The starting design was a 63-residue helical minibinder set against a hydrogenase maturation protease from an Acidobacteriota bacterium. All structures and binding effects described here are model predictions, not experimental findings.

Target sequence: MARVLVLGYGNPLRSDDALGWRVAVELFRANASPDVLVLPCHQLTPDLAETASLVETVIFVDCSHKGEPGKILCEEVRSQSGPASFTHDLSPAALLALAAELFGVCPRAYMFTVCGECFDPGESFSPSVSSCIPGLKAMIRRQIEDALIDTVGRQKLVS

Starting design: SRMIEEGKEATIKMLKPVIKDMGLDFEELLGRLKQMTLKDLITLYISLSEYYAMEERRKNGRQ

Co-folded model of the target and the binder:
């Protein structure tokens, strides 16, 4: 049973918008741990609420349309209820709310974003986004390691 | 259900050549794939297939 879920999403045919999807493919290839499930997808969908309910931590990876191109942000995500949000592009917060509502559990969650520069049709990243990818992957791997240690660390502190 | 389990087995069979083409050890991954939902397996299959096709185009375009 996986303990950490990495969800990277975006449109592979829209230049920098593919960032989350591509990073997830690369992390899937590099991942040897049965405790980590990595899933590249085009967008978040309600069926992922079940998958999210089965893990301790979810890590979202996406490309932002706002900010300075190539800037990496990491923020903790909290659930945010809102039935209207289930009819269109689902946000990370809305997915967590759906998991809580349907399955009674809400994992810890973090969102990594990079501000994109180019969103035109295309299969290549802008230089600003491409140069971020090694650092982004290192930050995500660190977050995965912390999530796996965090549960064990709490057990160690209690004993 | 039996239909869901049959769908998962079929999707895992479709994943096998894609995983091997990417240089990954299918047998080591099999246990992890079996724990995924049918929809997540289909999503994974689509993403890995798209990635492989894009990489093949890049190699051919750089010749």
């Amino acid at each position: 049973m996986a303990r950490v879920l990495v969800l990277g999403y975006g449109n592979p045919l829209r230049s920098d918008d593919a960032l989350g999807w591509r990073v997830a493919v690369e992390l899937f290839r590099a991942n040897a741990s049965p405790d980590v499930l990595v899933l590249p997808c085009h967008q978040l969908t309600p069926d992922l609420a079940e998958t999210a309910s089965l893990v301790e931590t979810v890590i979202f990876v996406d490309c932002s349309h706002k900010g300075e191109p190539g800037k990496i942000l990491c923020e903790e995500v909290r659930s945010q209820s809102g039935p209207a949000s289930f009819t269109h592009d689902l946000s990370p917060a809305a997915l967590l709310a759906l998991a809580a509502e349907l399955f009674g559990v809400c994992p810890r969650a973090y969102m990594f974003t990079v501000c994109g520069e180019c969103f035109d049709p295309g299969e290549s990243f802008s230089p600003s986004v491409s140069s971020c990818i090694p650092g982004l992957k290192a930050m995500i791997r660190r977050q995965i390691e912390d999530a796996l240690i965090d549960t064990v660390g709490r057990q160690k502190l209690v004993s | 259900s039996r239909m869901i389990e049959e769908g998962k087995e079929a999707t895992i069979k479709m994943l096998k050549p894609v995983i091997k083409d990417m240089g990954l050890d299918f047998e080591e991954l099999l246990g992890r794939l079996k724990q995924m939902t049918l929809k997540d397996l289909i999503t994974l299959y689509i993403s890995l297939s798209e990635y492989y096709a894009m990489e093949e185009r890049r190699k051919n375009g750089r010749q």

The binder's third helix made most of the contact, lying along the target's Trp21, Phe28 and the strand containing Leu39, Pro40 and Cys41. The end of the first helix rested on target Arg29, while the second reached the loop around target Asn31 and Ser33. Each candidate was built on the best design so far, called the template, and compared with it.

## Candidate 1: Ser47Thr and Arg57Ile

This pair came out far behind in the prediction. In the template's third helix, Ser47 hydrogen-bonded to target Trp21 and the backbone of Pro40, and Arg57 formed a salt bridge with target Glu123. The candidate could not be placed reliably. Threonine's extra methyl may have crowded the site, and isoleucine cannot form a salt bridge, so either could have contributed.

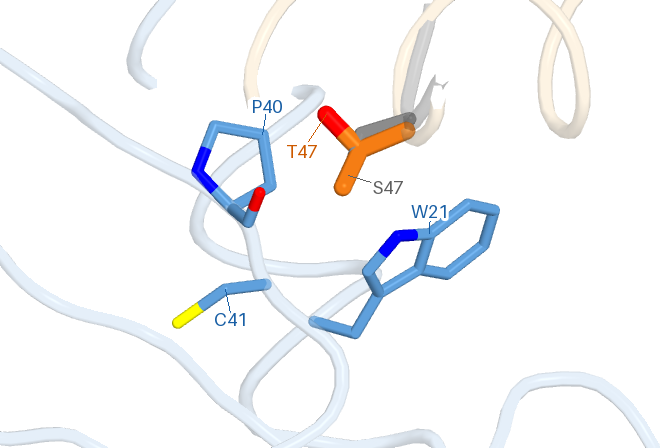
Ser47Thr laid onto the template's pose, with the old side chain gray, the new one orange and target Trp21, Pro40 and Cys41 blue. Only one of the repeated predictions is pictured each time, with dashes for its possible hydrogen bonds; the discussion ignores those that don't recur across predictions.

## Candidate 2: Ser47Met and Arg58Glu

The calculation strongly disfavored these replacements. The binder adopted a different pose, in which Met47 had no lasting contact with the target. Position 58 had none before or after, which suggests that methionine was too long for serine's place, although the charge reversal could also have mattered.

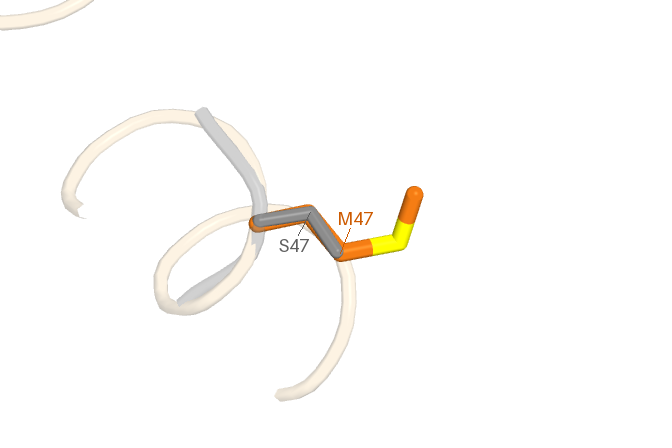
Ser47Met, with the old binder laid onto the new pose and no target residue close enough to draw.

## Candidate 3: Glu28Ala and Leu29Tyr

Together, these second-helix replacements were predicted to improve binding. The binder's Leu29 had only grazed target Phe28. Tyrosine lay against target Phe28 and Ala32 and hydrogen-bonded to the backbone of target Phe28 and Arg29, a plausible benefit of a ring tipped with a hydroxyl. The binder's Ala28 just brushed target Ala32, where glutamate had made no stable contact. The two effects were not separated, and both replacements entered the template.

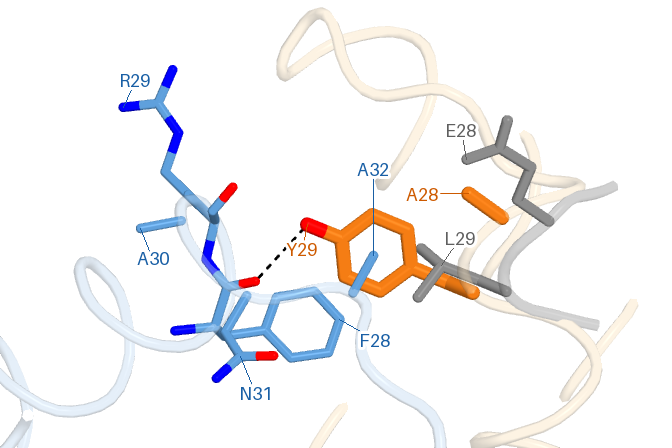
Leu29Tyr and Glu28Ala beside the target stretch from Phe28 to Ala32.

## Candidate 4: Ile19Thr

Predicted binding was essentially unchanged. Ile19, in the first helix, had lightly touched target Phe28, and the smaller, more polar threonine lost that contact. It apparently contributed little, and the template stayed as it was.

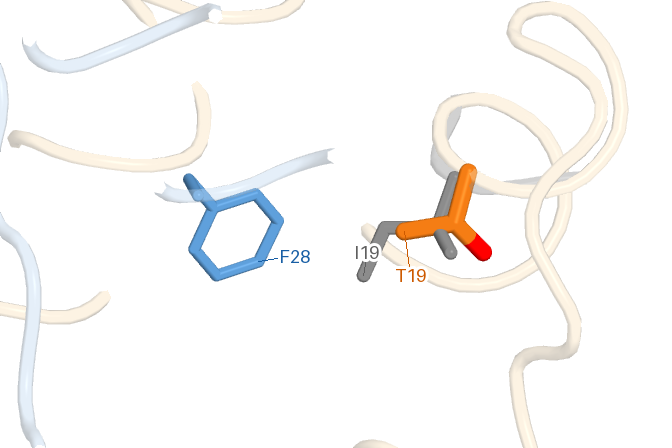
Ile19Thr near target Phe28.

## Candidate 5: Arg32Gln

This candidate was expected to be a stronger binder. In the second helix, Arg32 had hydrogen-bonded to the target backbone at Asn31, Ala32, Ser33 and Val36. Glutamine instead nestled against target Phe28, Val36 and Leu37, bonding to the backbone of Asn31 and Val38. A shorter, neutral amide, able to both donate and accept hydrogen bonds, may suit this mix of backbone and nonpolar surface. Gln32 was carried forward alongside Ala28 and Tyr29.

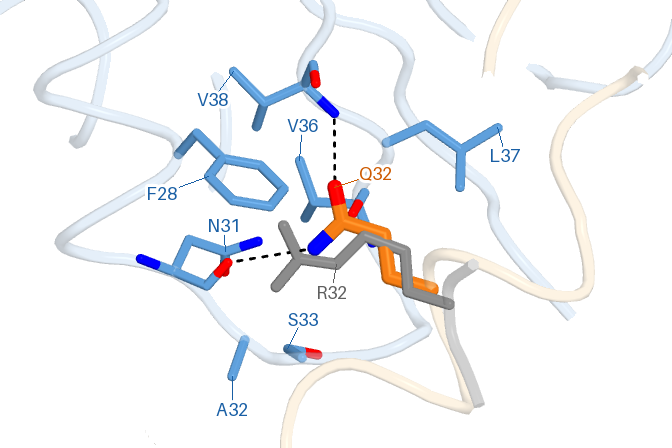
Arg32Gln among target Phe28, Asn31 to Ser33 and Val36 to Val38.

## Candidate 6: Leu24Arg and Leu44Phe

Here the prediction was for greatly impaired binding. In the loop after the first helix, Arg24 traded leucine's contact with target Arg29 for contacts with Ala30 and Ala32. In the third helix, Phe44 kept leucine's partners, target Phe28 and Pro40, and added Leu39. However, the binder's Thr43 lost target Leu39 and its Leu48 lost Phe28. The ring may have displaced its neighbors, though Arg24 could share the blame.

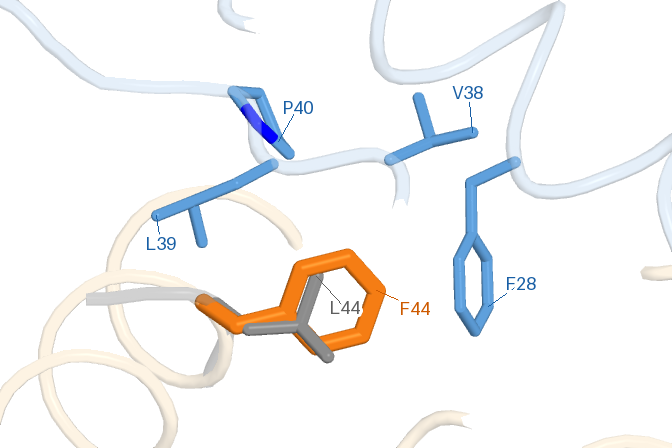
Leu44Phe with target Phe28, Val38, Leu39 and Pro40.

## Candidate 7: Leu44Tyr and Tyr51Phe

A much weaker binder was expected from this combination. Tyr44 gained contact with target Leu39 and a hydrogen bond to the Val38 backbone, while the binder's Gln32 came off target Phe28. Farther along the third helix, Phe51 kept tyrosine's nonpolar contacts but lost its hydrogen bond to target Arg29. Crowding by another ring at position 44 was one possible cause.

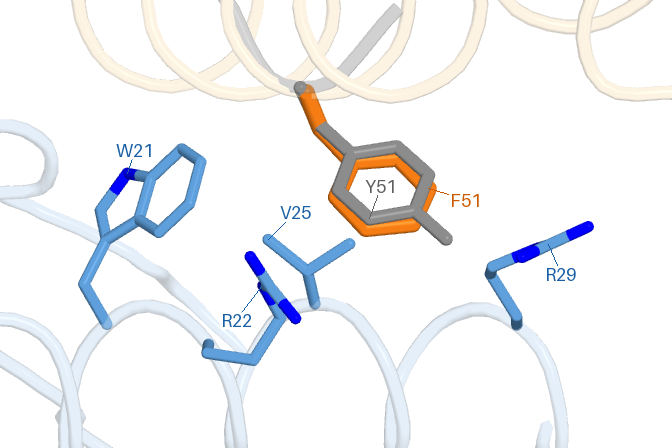
Tyr51Phe against target Trp21, Arg22, Val25 and Arg29.

## Candidate 8: Leu44Phe and Glu50Phe

These replacements were heavily disfavored by the calculation. With Phe44 present, the binder's Leu48 again left target Phe28. One and a half turns along the helix, Phe50 gave up glutamate's hydrogen bond to target His42, stayed on Trp21 and reached Pro12 and Leu13. The added nonpolar contact evidently did not offset the costs.

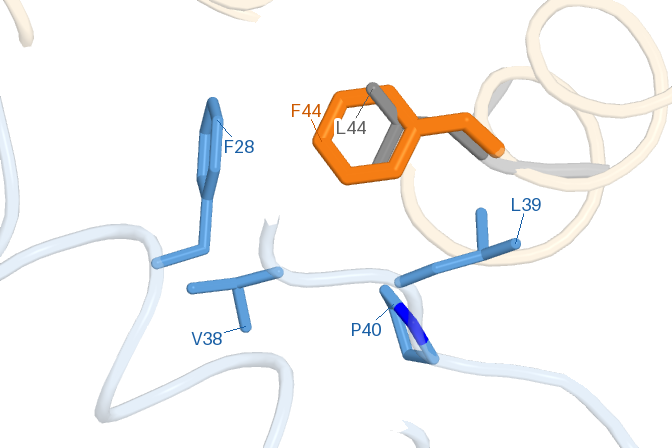
Leu44Phe beside target Phe28 and Val38 to Pro40.

## Candidate 9: Leu44Phe and Glu50Ile

The candidate came out behind in the prediction. Ile50 touched target Pro12 and Trp21 but could not hydrogen-bond to His42, and the binder's Thr43 and Leu48 lost the same contacts as in candidate 6. Every candidate with Phe44 had fallen behind, which pointed to that ring, though it was never tried alone.

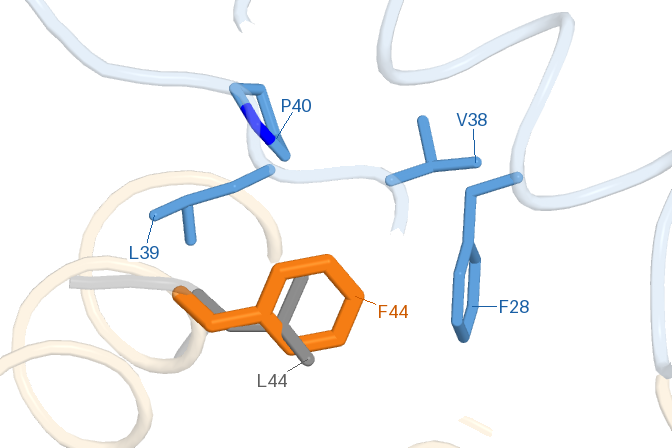
Leu44Phe near target Phe28, Leu39 and Pro40.

## Candidate 10: Ile19Ala and Gly61Arg

The calculation rated this pair level with the template. Alanine lost isoleucine's contact with target Phe28, as threonine had. Arg61, near the binder's C terminus, only skimmed target Glu123. Both positions seemed peripheral, and neither replacement was kept.

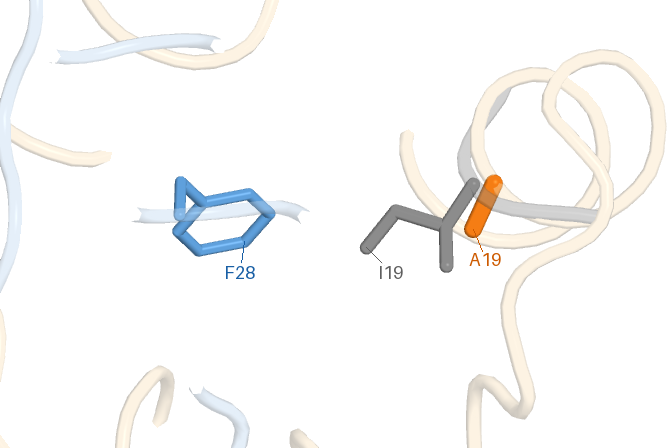
Ile19Ala beside target Phe28.

## Candidate 11: Tyr51Phe

On its own, this replacement made no real difference to predicted binding. The ring still lay on target Trp21, Arg22, Val25 and Arg29, so the lost hydrogen bond to Arg29 appeared dispensable. That made Leu44Tyr the likely source of the decline in candidate 7.

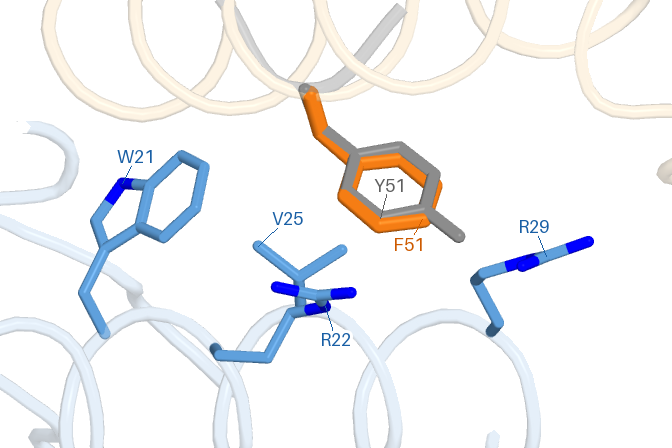
Tyr51Phe with target Trp21, Arg22, Val25 and Arg29.

## Candidate 12: Gly31Met and Ser47Arg

These replacements were predicted to impair binding severely. Met31, in the second helix, settled on target Pro34, which glycine had scarcely reached. Arg47 lost serine's hydrogen bonds to target Trp21 and Pro40 and extended to Cys41 and His42, bonding to the latter. Meanwhile, the binder's Gln32, Thr37 and Thr43 all lost contacts. An oversized residue at position 47 may have pushed the helix aside, though Met31 could not be ruled out.

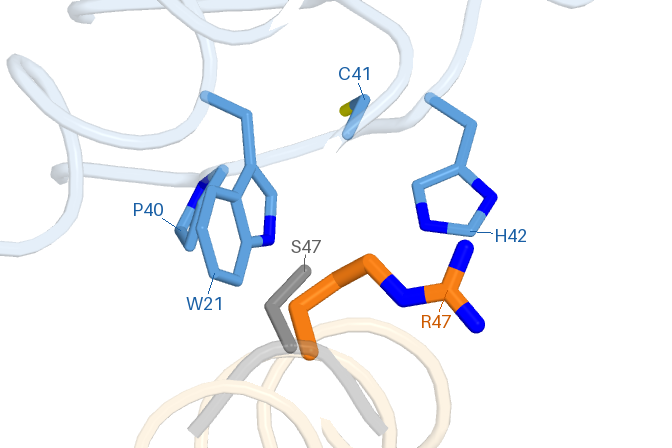
Ser47Arg among target Trp21, Pro40, Cys41 and His42.

## Candidate 13: Gln32Asn and Arg57Lys

Binding was expected to stay about the same. Asn32 lacked glutamine's nonpolar contacts and hydrogen-bonded instead to the backbone of target Ser33 and Val36. Lys57 preserved the salt bridge with target Glu123. A neutral amide and a positive charge may have mattered more at these positions than the exact side chains.

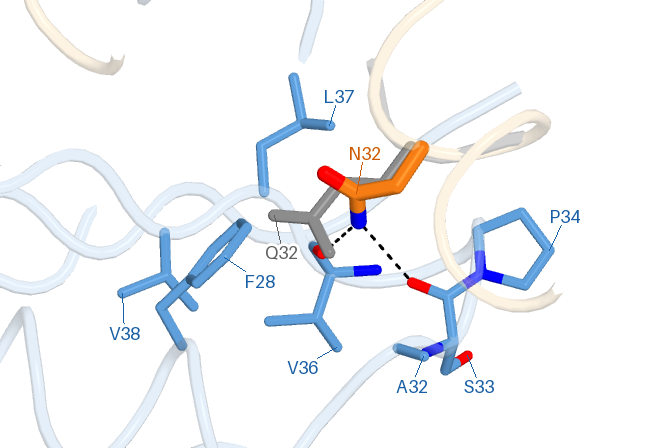
Gln32Asn beside target Phe28 and the stretch from Ala32 to Val38.

## Candidate 14: Ser47Gly

The prediction put this candidate on a par with the template. Glycine lost serine's hydrogen bonds and kept only a faint contact with target Trp21. Since removing the side chain was tolerated, while every candidate that enlarged it fell far behind, small size seemed to be the main requirement.

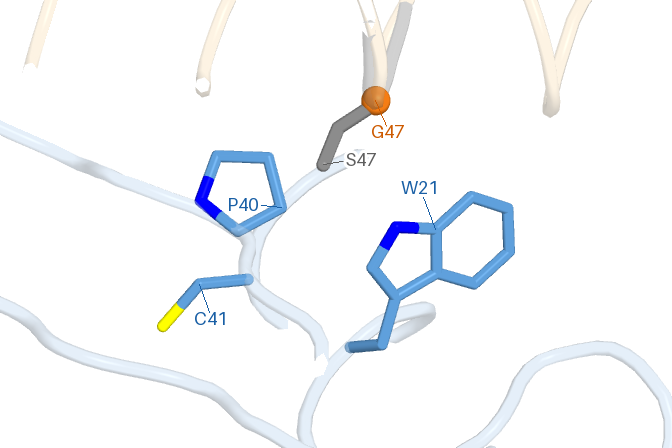
Ser47Gly next to target Trp21, Pro40 and Cys41.

## Candidate 15: Met54Phe

This replacement was neither favored nor disfavored by the calculation. Late in the third helix, Met54 had touched target Pro12, Trp21 and Glu123, whereas phenylalanine kept only Glu123. The contacts did not explain why this cost so little.

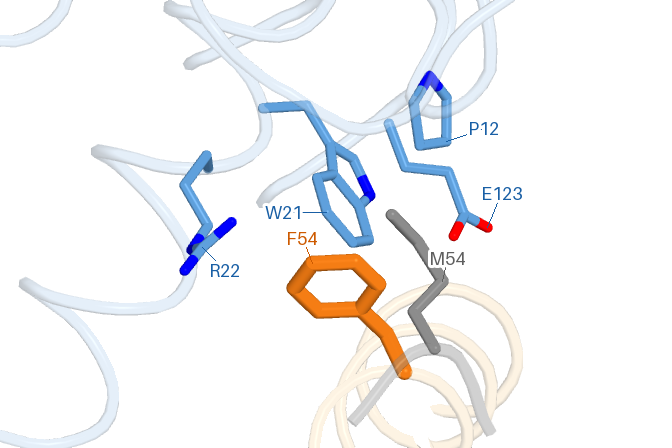
Met54Phe with target Pro12, Trp21, Arg22 and Glu123.

## Candidate 16: Tyr51His

Predicted binding held steady. Histidine's smaller ring remained on target Trp21 and Val25 but lost Arg22 and Arg29, suggesting that contact with those arginines was optional here.

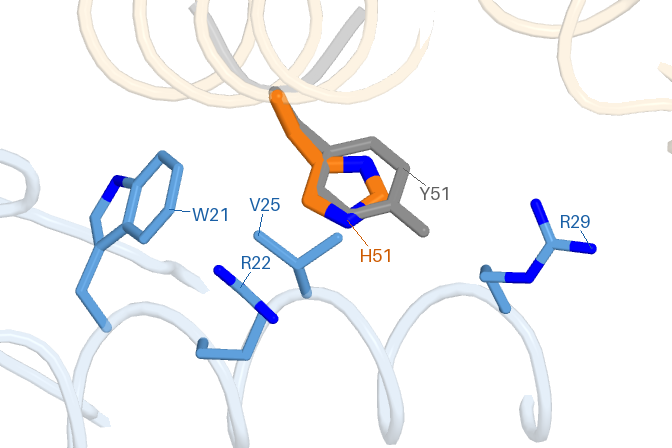
Tyr51His facing target Trp21, Arg22, Val25 and Arg29.

## Candidate 17: Leu44Lys

This single replacement came out far behind in the prediction. Leucine had sat against target Phe28 and Pro40, and with lysine no dependable binding pose emerged. Burying a charge on this nonpolar patch was probably too costly.

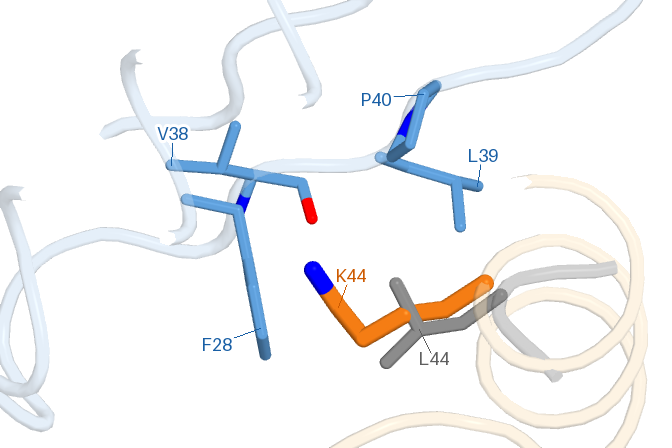
Leu44Lys laid onto the template's pose, near target Phe28 and Val38 to Pro40.

## Candidate 18: Tyr29Lys and Asp40Asn

No appreciable change in binding was predicted. The binder's Lys29 still touched target Phe28 and hydrogen-bonded to the nearby backbone, so a long donor could apparently stand in for tyrosine. Early in the third helix, Asn40 kept aspartate's hydrogen bond to target Thr51 and removed a negative charge near target Asp47, with no net gain for the pair.

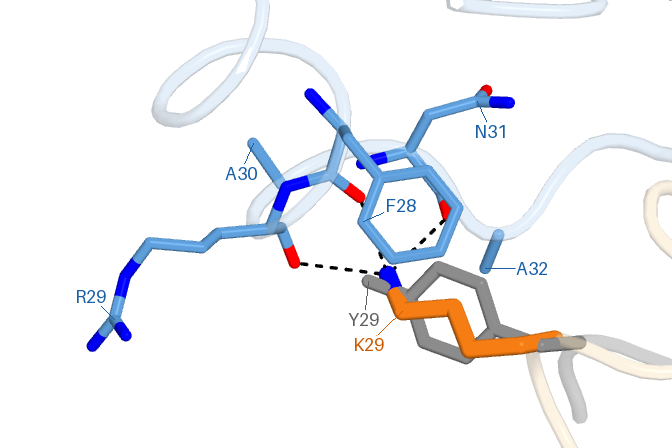
Tyr29Lys along the target stretch from Phe28 to Ala32.

## Candidate 19: Asp40Glu and Tyr51Ala

The candidate roughly matched the template in the prediction. Glu40 kept the hydrogen bond to target Thr51 and also reached target Leu48. The binder's Ala51 still touched target Trp21 and Val25 but lost Arg22 and Arg29. Even the ring seemed dispensable, unless Glu40 compensated for its loss.

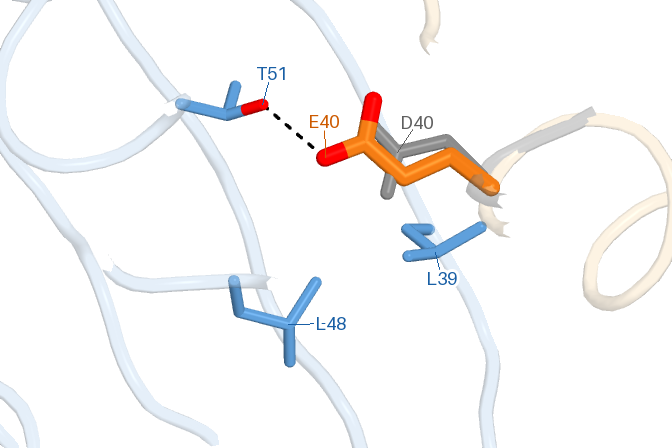
Asp40Glu with target Leu39, Leu48 and Thr51.

## The final design

The best design overall was candidate 5, carrying Glu28Ala, Leu29Tyr and Arg32Gln. It came out far ahead of the starting design in the prediction, with a confidently modelled interface.

Final sequence: SRMIEEGKEATIKMLKPVIKDMGLDFEAYLGQLKQMTLKDLITLYISLSEYYAMEERRKNGRQ

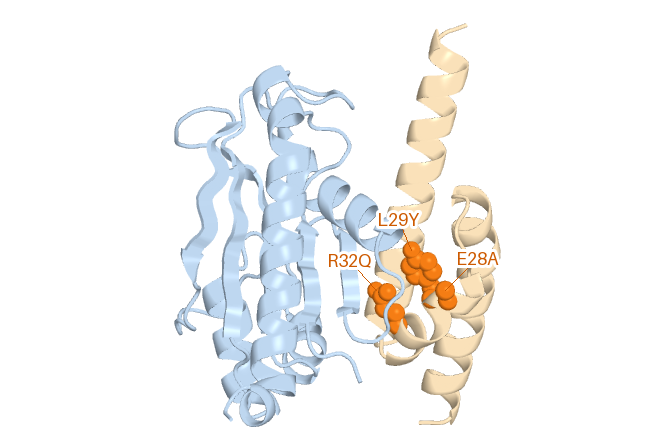
The final complex, with the target pale blue, the binder pale orange and the side chains that differ from the start as orange spheres.

## What this target wants

The predictions favor a third helix that fits closely over target Trp21, Phe28 and Pro40. Binder position 44 did best as leucine, and position 47 as serine or glycine. They argue against lysine at 44 and, from paired replacements, against rings there or anything larger than serine at 47. They also support keeping the binder's Glu50 by target His42 and a positive charge at 57 by target Glu123, though neither was tested alone.

The predicted gains came from the second helix, where the target offers backbone groups beside Phe28. The calculation favors a long hydrogen-bond donor at binder position 29, introduced together with alanine at 28, and a neutral amide at 32. Binder position 40 accepted aspartate, asparagine or glutamate, each bonding to target Thr51, while positions 19, 51 and 54 tolerated the replacements tried without a predicted gain.